# A minibinder against a bacterial PBP domain-containing protein

## The covered surface

The binder covered a largely basic surface of a bacterial PBP domain-containing protein, made up of a helix with exposed nonpolar side chains and the loops beside it. All structures and binding effects described here were computed, and none was measured.

Target sequence: MRRGGFSPKDNIAGGDTMQEKYRKRIFRKAALTTVMSMAALSFLFYLTSPAGAGEVVVIVNADNPVKALSIEEVKHYYENDILNWPNGKKIRLYDLRTQDPAREKFSEAVLEKEARKVAMEWAGKKIANTAKNPPKTVRSAPLMQARVAKDPNAIGYLLKSDVTSRKVRIVTTIE

Starting binder, 67 residues: QFFDFEGEDEDDENQRMIRILYMLMFELDENNAENEDDDDDDDDAQSQKDAQRMIRILREIYRALMQ

Predicted starting complex, target first:
């Protein structure tokens, strides 16, 4: 709706024109800033939409007393900074293959690296015989879940939509 | 990272050989990823033995390159 500055001020032509031109400039700048801000927020919201990538969850065995883990704690486990659960049992780490979308999202969100780079770093440590507790790779989300359901000391991850067993517990959600 | 048009020198050749070992280990991990579901413990045992043999071979080659 175009409004030549304001409705009731049909006033002195010279003064009105200058005041109206100044107010129109300010209004247009404010409107443009608002539109640009709304566009930026809409674009940011679209980029964070879950429609493009499913949620990844970190799971542990239901008999594991750990109820929740921060992303930082999961990172410490998968980087072998921490090798044992609080009860002293060795952590059994599982990975999906690098081509799995859940693996890519997990590696980027938790390890801040591409999945292939992480896998190549583990390969190097295994060749050099310096890997302390490398993850074991499984081929699929159903097998990931089955391995974690079977072992009280296991930890893994998969798409939330792939979780079907009550023998695992979600301890971290990666949006 | 697949190839380098700048050419290679002797130091790069050793590094390329080490990267090949890393790639072979990576492929071993991906190809030996567990794909059975339940009742084939004997097949798992044989597959693990074969994987361990390959790992030993790769480590020996690595040690030779690092001398």
């Amino acid at each position: 709706m175009r409004r030549g500055g304001f409705s009731p001020k049909d006033n002195i032509a010279g003064g009105d024109t200058m005041q109206e031109k100044y107010r129109k400039r300010i209004f247009r700048k404010a409107a443009l800033t608002t539109v640009m801000s709304m566009a930026a927020l809409s674009f940011l919201f679209y980029l964070t939409s879950p429609a493009g990538a499913g949620e990844v969850v970190v799971i542990v065995n239901a008999d594991n007393p750990v109820k929740a883990l921060s992303i930082e704690e999961v990172k410490h486990y998968y980087e072998n900074d921490i090798l044992n659960w609080p009860n002293g049992k060795k952590i059994r780490l599982y990975d999906l293959r690098t081509q799995d979308p859940a693996r890519e999202k997990f590696s980027e969100a938790v390890l801040e690296k591409e999945a292939r780079k992480v896998a190549m770093e583990w390969a190097g440590k295994k060749i050099a015989n310096t890997a302390k507790n490398p993850p074991k790779t499984v081929r699929s989300a159903p097998l990931m879940q089955a391995r974690v359901a079977k072992d009280p000391n296991a930890i893994g991850y998969l798409l939330k939509s792939d979780v079907t067993s009550r023998k695992v517990r979600i301890v971290t959600t990666i949006e | 990272q697949f190839f380098d048009f700048e050419g290679e020198d002797e130091d790069d050749e050793n590094q390329r050989m080490i990267r090949i070992l890393y790639m072979l280990m990576f492929e071993l991990d991906e190809n030996n990823a567990e794909n059975e579901d339940d009742d084939d413990d004997d097949d798992d045992a044989q597959s693990q033995k074969d994987a361990q043999r390959m790992i030993r071979i790769l480590r020996e080659i690595y040690r030779a390159l690092m001398q």

The binder's first helix lay along the target helix running from Arg116 to Ala128. Binder Phe26 rested against target Thr98, Arg116, Ala119 and Met120, while binder Tyr22 and Met25 met target Ile127, as did Leu58 and Tyr62 from the second helix. The acidic loop between the binder's helices followed target Lys136 to Arg139 and reached Arg147.

A script chose the changes. Each candidate was built on, and compared with, the best design up to that point, called the parent sequence.

## The first helix and the adjoining loop

In terms of predicted binding, L21S/F26N was a large step backward from the parent sequence. Binder Leu21 had only grazed target Ile127, but Phe26 had covered the patch around target Ala119 and Met120. With small polar residues at both positions, no reliable pose emerged. Losing the phenyl ring seemed the likelier cause, although the paired changes could not be separated.

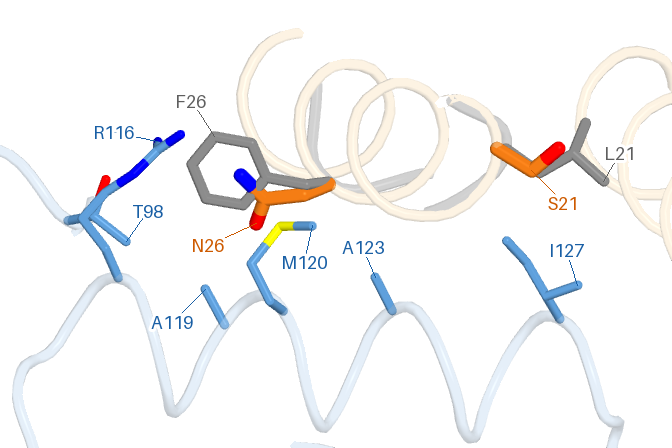
L21S/F26N near target Thr98, Arg116, Ala119, Met120 and Ile127, with old side chains in gray, new ones in orange and target residues in blue. Each close-up shows one of several predicted models, with close polar atoms joined by dashes; the discussion ignores those that don't recur across predictions.

In the E30Q/N35D variant, modelled recognition of the target was intact. Binder Gln30 kept the glutamate's contact with target Arg97 and its hydrogen bond to the Thr98 backbone, though it packed less against Thr98. Binder Asp35 lay against target Arg139 as the asparagine had. An amide can donate a hydrogen bond to a backbone carbonyl or accept one from an NH, so charge appeared dispensable at position 30. The parent sequence was retained.

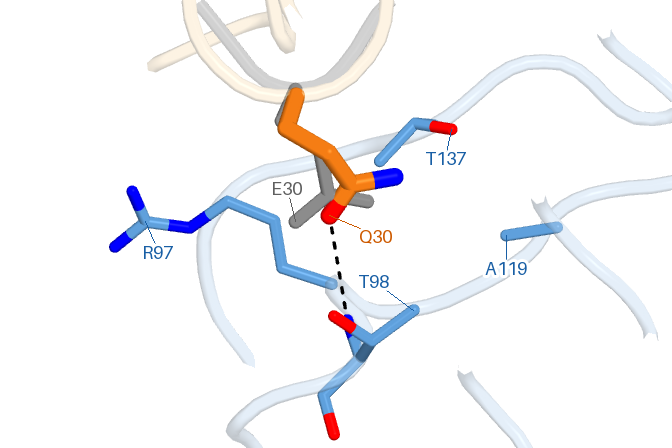
E30Q with target Arg97, Thr98, Ala119 and Thr137.

For the binder carrying E34I/E36T, the computed association was favored over that of the parent sequence. Binder Glu34 had formed salt bridges with target Lys136 and Arg147. Isoleucine gave these up, kept the backbone hydrogen bonds to target Thr137 and Arg139, and packed against Val138 and Arg147. At position 36, where glutamate had just brushed target Leu143, the threonine's backbone hydrogen-bonded to Arg147. The backbone of binder Asp37 also gained a hydrogen bond to target Lys150.

Exposed salt bridges often contribute little because water competes for both partners, and a better-seated loop may have outweighed them. Neither change could be credited alone, and both were carried forward.

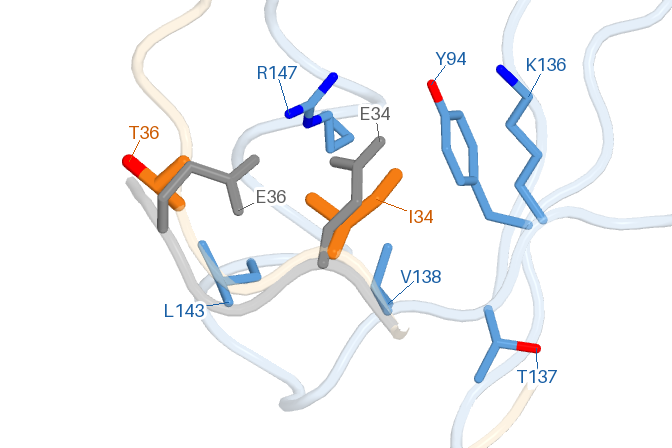
E34I/E36T among target Tyr94, Lys136, Thr137, Val138, Leu143 and Arg147.

## The face formed by both helices

E30V/L58D made predicted binding much weaker, and the binder could not be placed with confidence. Valine lacked the polar group with which binder Glu30 had hydrogen-bonded to target Thr98. Aspartate put a charge where binder Leu58 had lain against target Ile127, a costly arrangement in a nonpolar contact. Either change could have been responsible.

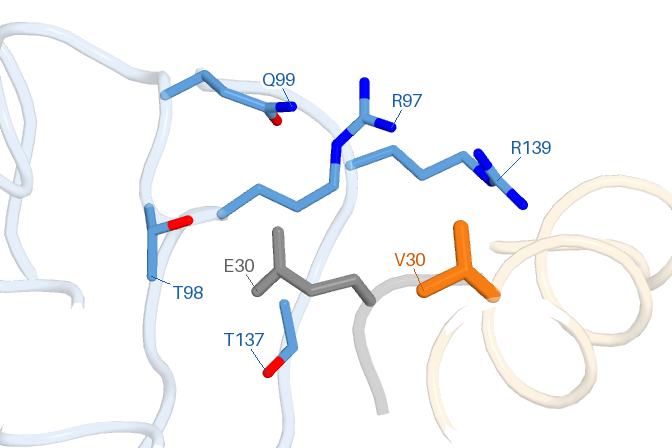
E30V, with the variant laid onto the earlier design's pose, near target Arg97, Thr98, Gln99, Thr137 and Arg139.

In computed binding, F26E/D39W fell far behind the parent sequence. Binder Glu26 formed a salt bridge with target Arg116 and still touched Ala119 and Met120, but no longer packed against Thr98, to which binder Glu30 also lost a hydrogen bond. In the loop, Trp39 leaned on target Lys150 in place of the aspartate's salt bridge to Arg147. Binder Asp41 took over that bridge, and Ile34 reached target Tyr94. These new contacts apparently did not make up for the losses, plausibly because a carboxylate covers a nonpolar patch poorly.

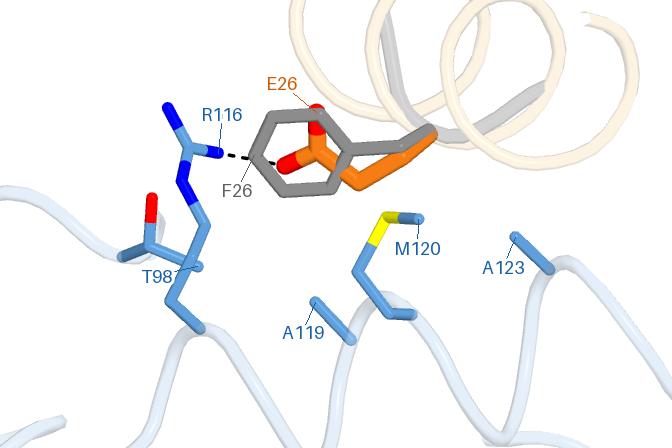
F26E with target Thr98, Arg116, Ala119, Met120 and Ala123.

In the N31L/L58Q variant, predicted recognition was far poorer, with no dependable model of the complex. Binder Asn31, at the end of the first helix, had hydrogen-bonded to target Arg139 through its backbone. Leucine could in principle do the same, unless it altered the local conformation. Glutamine at 58 again set a polar group where leucine had met target Ile127, making that position a suspect without isolating it.

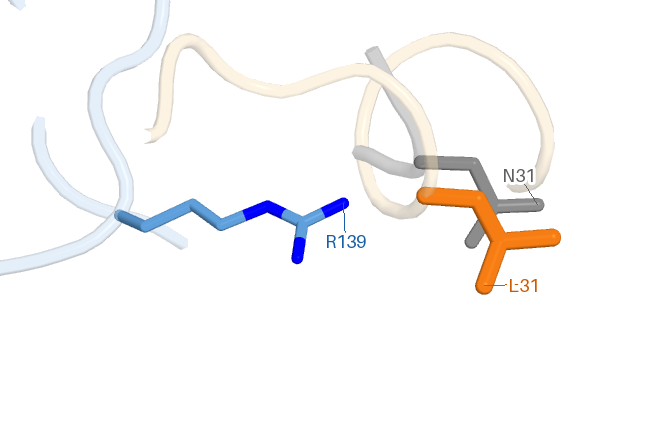
N31L beside target Arg139.

For the binder carrying M25L/F26Y, the modelled association was strongly disfavored relative to the parent sequence. Binder Leu25 kept the methionine's contacts with target Ala123, Lys126 and Ile127. Tyr26 stayed against target Thr98, Ala119 and Met120 and added a hydrogen bond to Thr98, but lost contact with Arg116. Binder Asp29 also stopped packing against target Lys126.

These shifts were small for so large a predicted loss. The site may have had little tolerance for a polar group at 26, consistent with the asparagine and glutamate candidates, or the branched leucine may have fitted less well than flexible methionine.

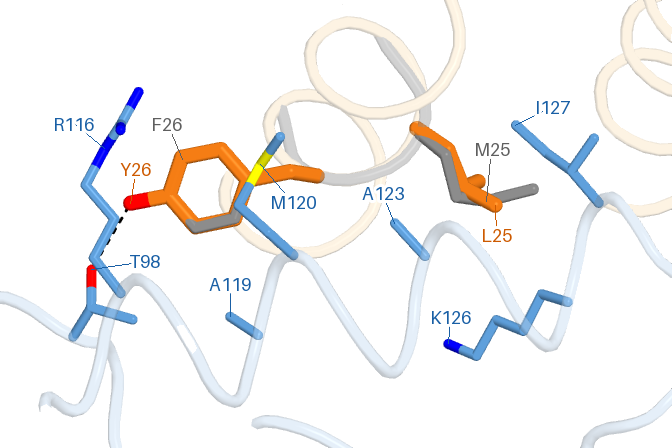
M25L/F26Y against target Thr98, Arg116, Ala119, Met120, Ala123, Lys126 and Ile127.

D29N/L58G greatly weakened predicted binding and left the binder's position uncertain. Asparagine removed the charge that had paired binder Asp29 with target Lys126. Glycine removed the side chain facing target Ile127 and, being a poor helix former, may have loosened the second helix. Every replacement of Leu58 had now coincided with an unreliable pose, which suggested a need for nonpolar bulk there, though each had come with another change.

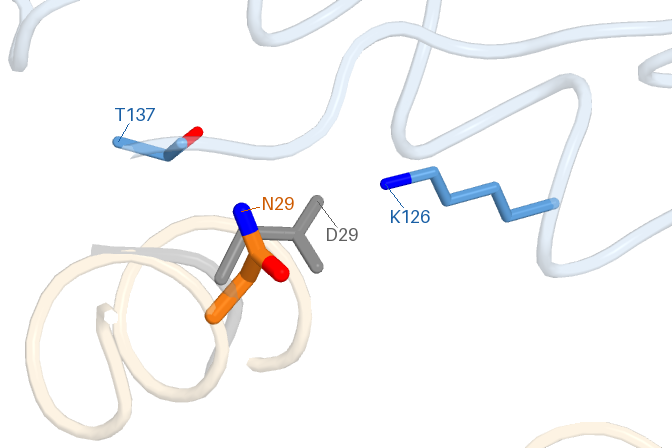
D29N, with the variant laid onto the earlier design's pose, near target Lys126 and Thr137.

## The acidic loop and the helix leading into it

In terms of predicted binding, N31I/D39N was a step backward. Neither new residue held a steady contact, so the backbone hydrogen bond from 31 to target Arg139 and the salt bridge from 39 to Arg147 were gone. The loop found other partners: binder Thr36 and Asp38 engaged target Arg139, and the Asp37 backbone bonded to Arg147.

Meanwhile, binder Phe26 lost its packing on target Arg116, Asp29 its packing on Lys126, and Glu30 its hydrogen bond to the Thr98 backbone. The rearranged loop may have unsettled the first helix, but which change began this was unclear.

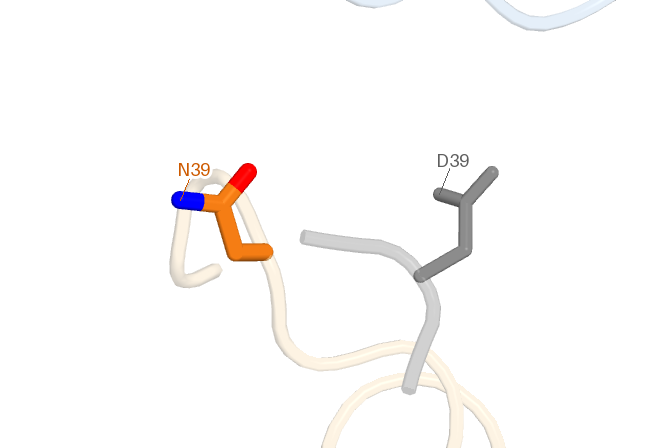
D39N, with the old binder laid onto the new pose and no target residue close enough to be drawn.

In the Y22E/I34Q variant, computed recognition matched that of the parent sequence, which stayed in place. Binder Glu22 still touched target Gly124 but lost the tyrosine's contact with Ile127. Gln34 preserved the backbone hydrogen bonds and the packing against target Val138 and Arg147, and added a hydrogen bond to Arg147. Position 34 therefore seemed to accept a polar, uncharged side chain as well as an aliphatic one, although a gain there could have masked a loss at 22.

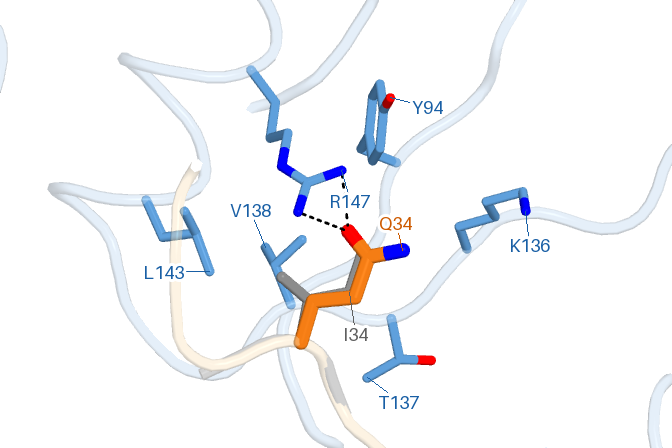
I34Q, with the old binder laid onto the new pose, among target Tyr94, Lys136, Thr137, Val138, Leu143 and Arg147.

## The amino terminus, helices and connecting loop

For the binder carrying F2Y, the predicted association was on par with the parent sequence. Neither ring at this position near the binder's amino terminus made lasting contact with the target, so the added hydroxyl presumably had nothing to engage. The change was not kept.

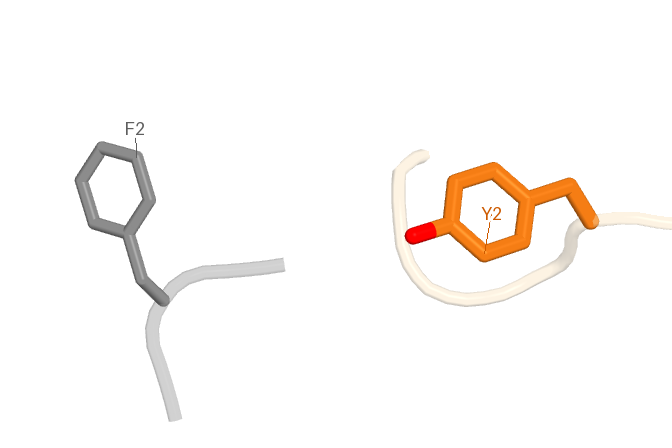
F2Y, with the old binder laid onto the new pose and no target residue within drawing range.

D44Y made predicted binding stronger and became part of the parent sequence. Binder position 44, in the second helix, only skimmed target Arg147 as either aspartate or tyrosine. The new contact appeared elsewhere, between binder Ile34 and target Tyr94. Removing a charge from a long run of aspartates may have helped the loop settle, but the contacts alone did not explain the gain.

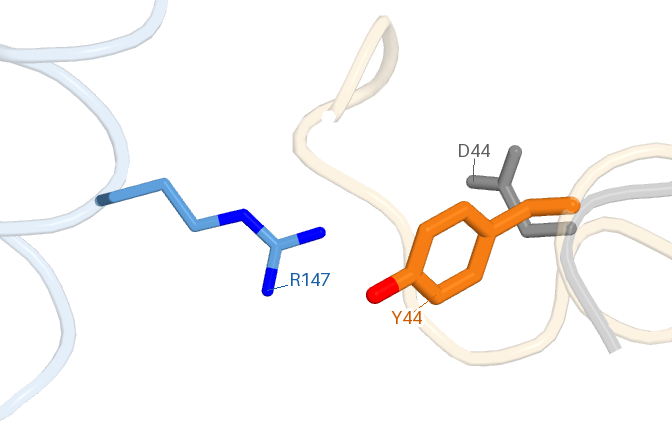
D44Y beside target Arg147.

In terms of computed binding, F2Y on this new parent sequence was neither a gain nor a loss. Binder position 2 again stayed clear of steady contact with the target, and phenylalanine remained.

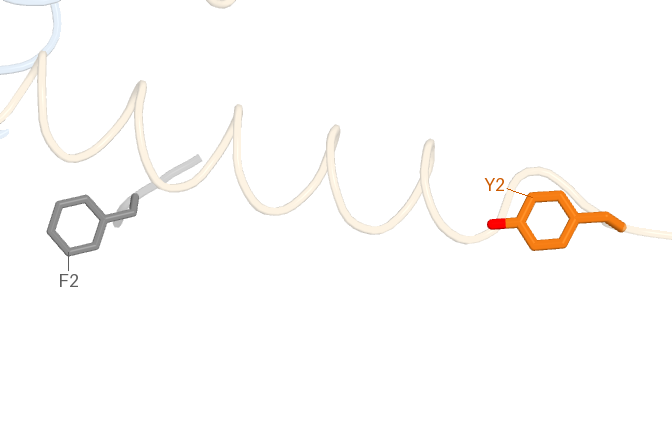
F2Y, with the old binder laid onto the new pose and no target residue near enough to show.

In the M23E variant, modelled recognition was essentially unchanged. Binder Met23, in the first helix, had made only glancing contact with target Arg116 and Met120. Glutamate formed a salt bridge with the arginine and packed against the methionine. The cost of stripping water from the charges may have cancelled the benefit of pairing them, and the change was not adopted.

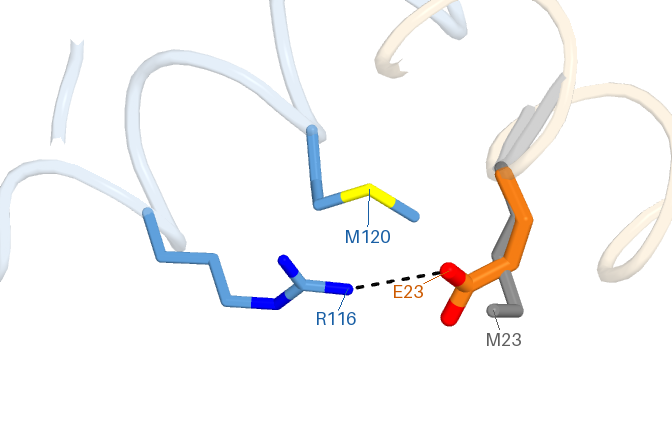
M23E with target Arg116 and Met120.

For the binder carrying D40N, the predicted association was level with the parent sequence. This loop position had no persistent target contact as acid or amide, so its charge appeared to matter little. Aspartate was retained.

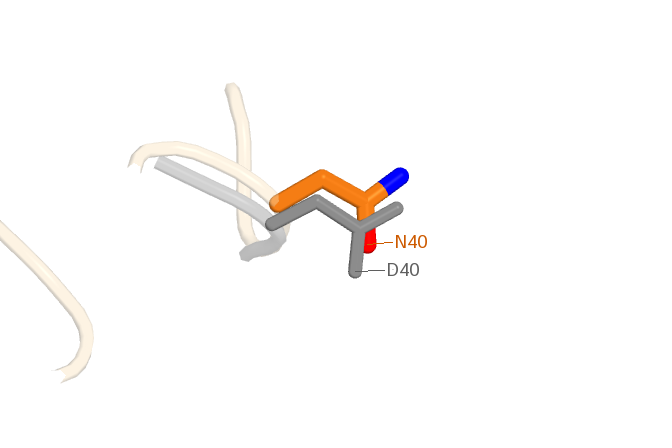
D40N, with no target residue close enough to be drawn.

## The complete interface

The best design carried E34I/E36T/D44Y. It was predicted to bind far better than the starting binder, and its interface was modelled with confidence.

Final binder: QFFDFEGEDEDDENQRMIRILYMLMFELDENNAINTDDDDDDDYAQSQKDAQRMIRILREIYRALMQ

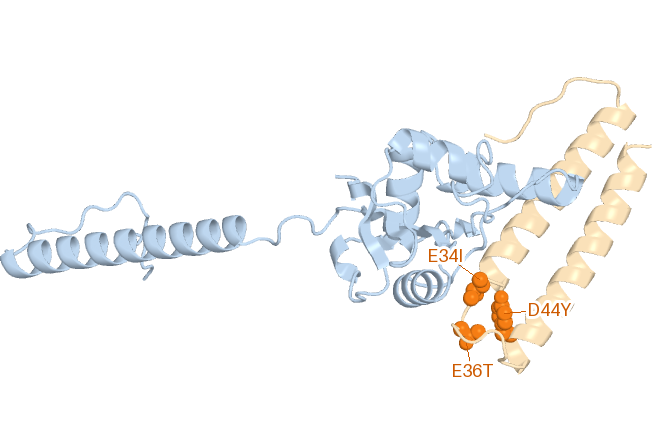
The whole final complex, with the target in pale blue, the binder in pale orange and the side chains that differ from the start as orange spheres.

Along the target helix, the predictions favored nonpolar cover, with binder Phe26 over target Ala119 and Met120, and Met25 and Leu58 against Ile127. Binder Tyr22 and Tyr62 extended that cover, although Tyr22 appeared replaceable. Polar contacts framed it: binder Asp29 paired with target Lys126, Arg59 hydrogen-bonded to the Lys126 backbone and Asn129, and either glutamate or glutamine at 30 bonded to Thr98.

In the loop, the predictions favored backbone hydrogen bonds from binder 34 to target Thr137 and Arg139, from Thr36 to Arg147 and from Asp37 to Lys150. An uncharged side chain at 34 packed against target Val138, and binder Asp39 paired with Arg147 and Lys150. Tyrosine was preferred to aspartate at 44, for reasons that remained unclear.

The predictions argued against polar groups at 26, polar residues or glycine at 58, aliphatic replacements of Asn31 and removal of the acid at 39, although all of this evidence came from paired changes. Despite the target's basic surface, an added salt bridge did not by itself improve predicted binding.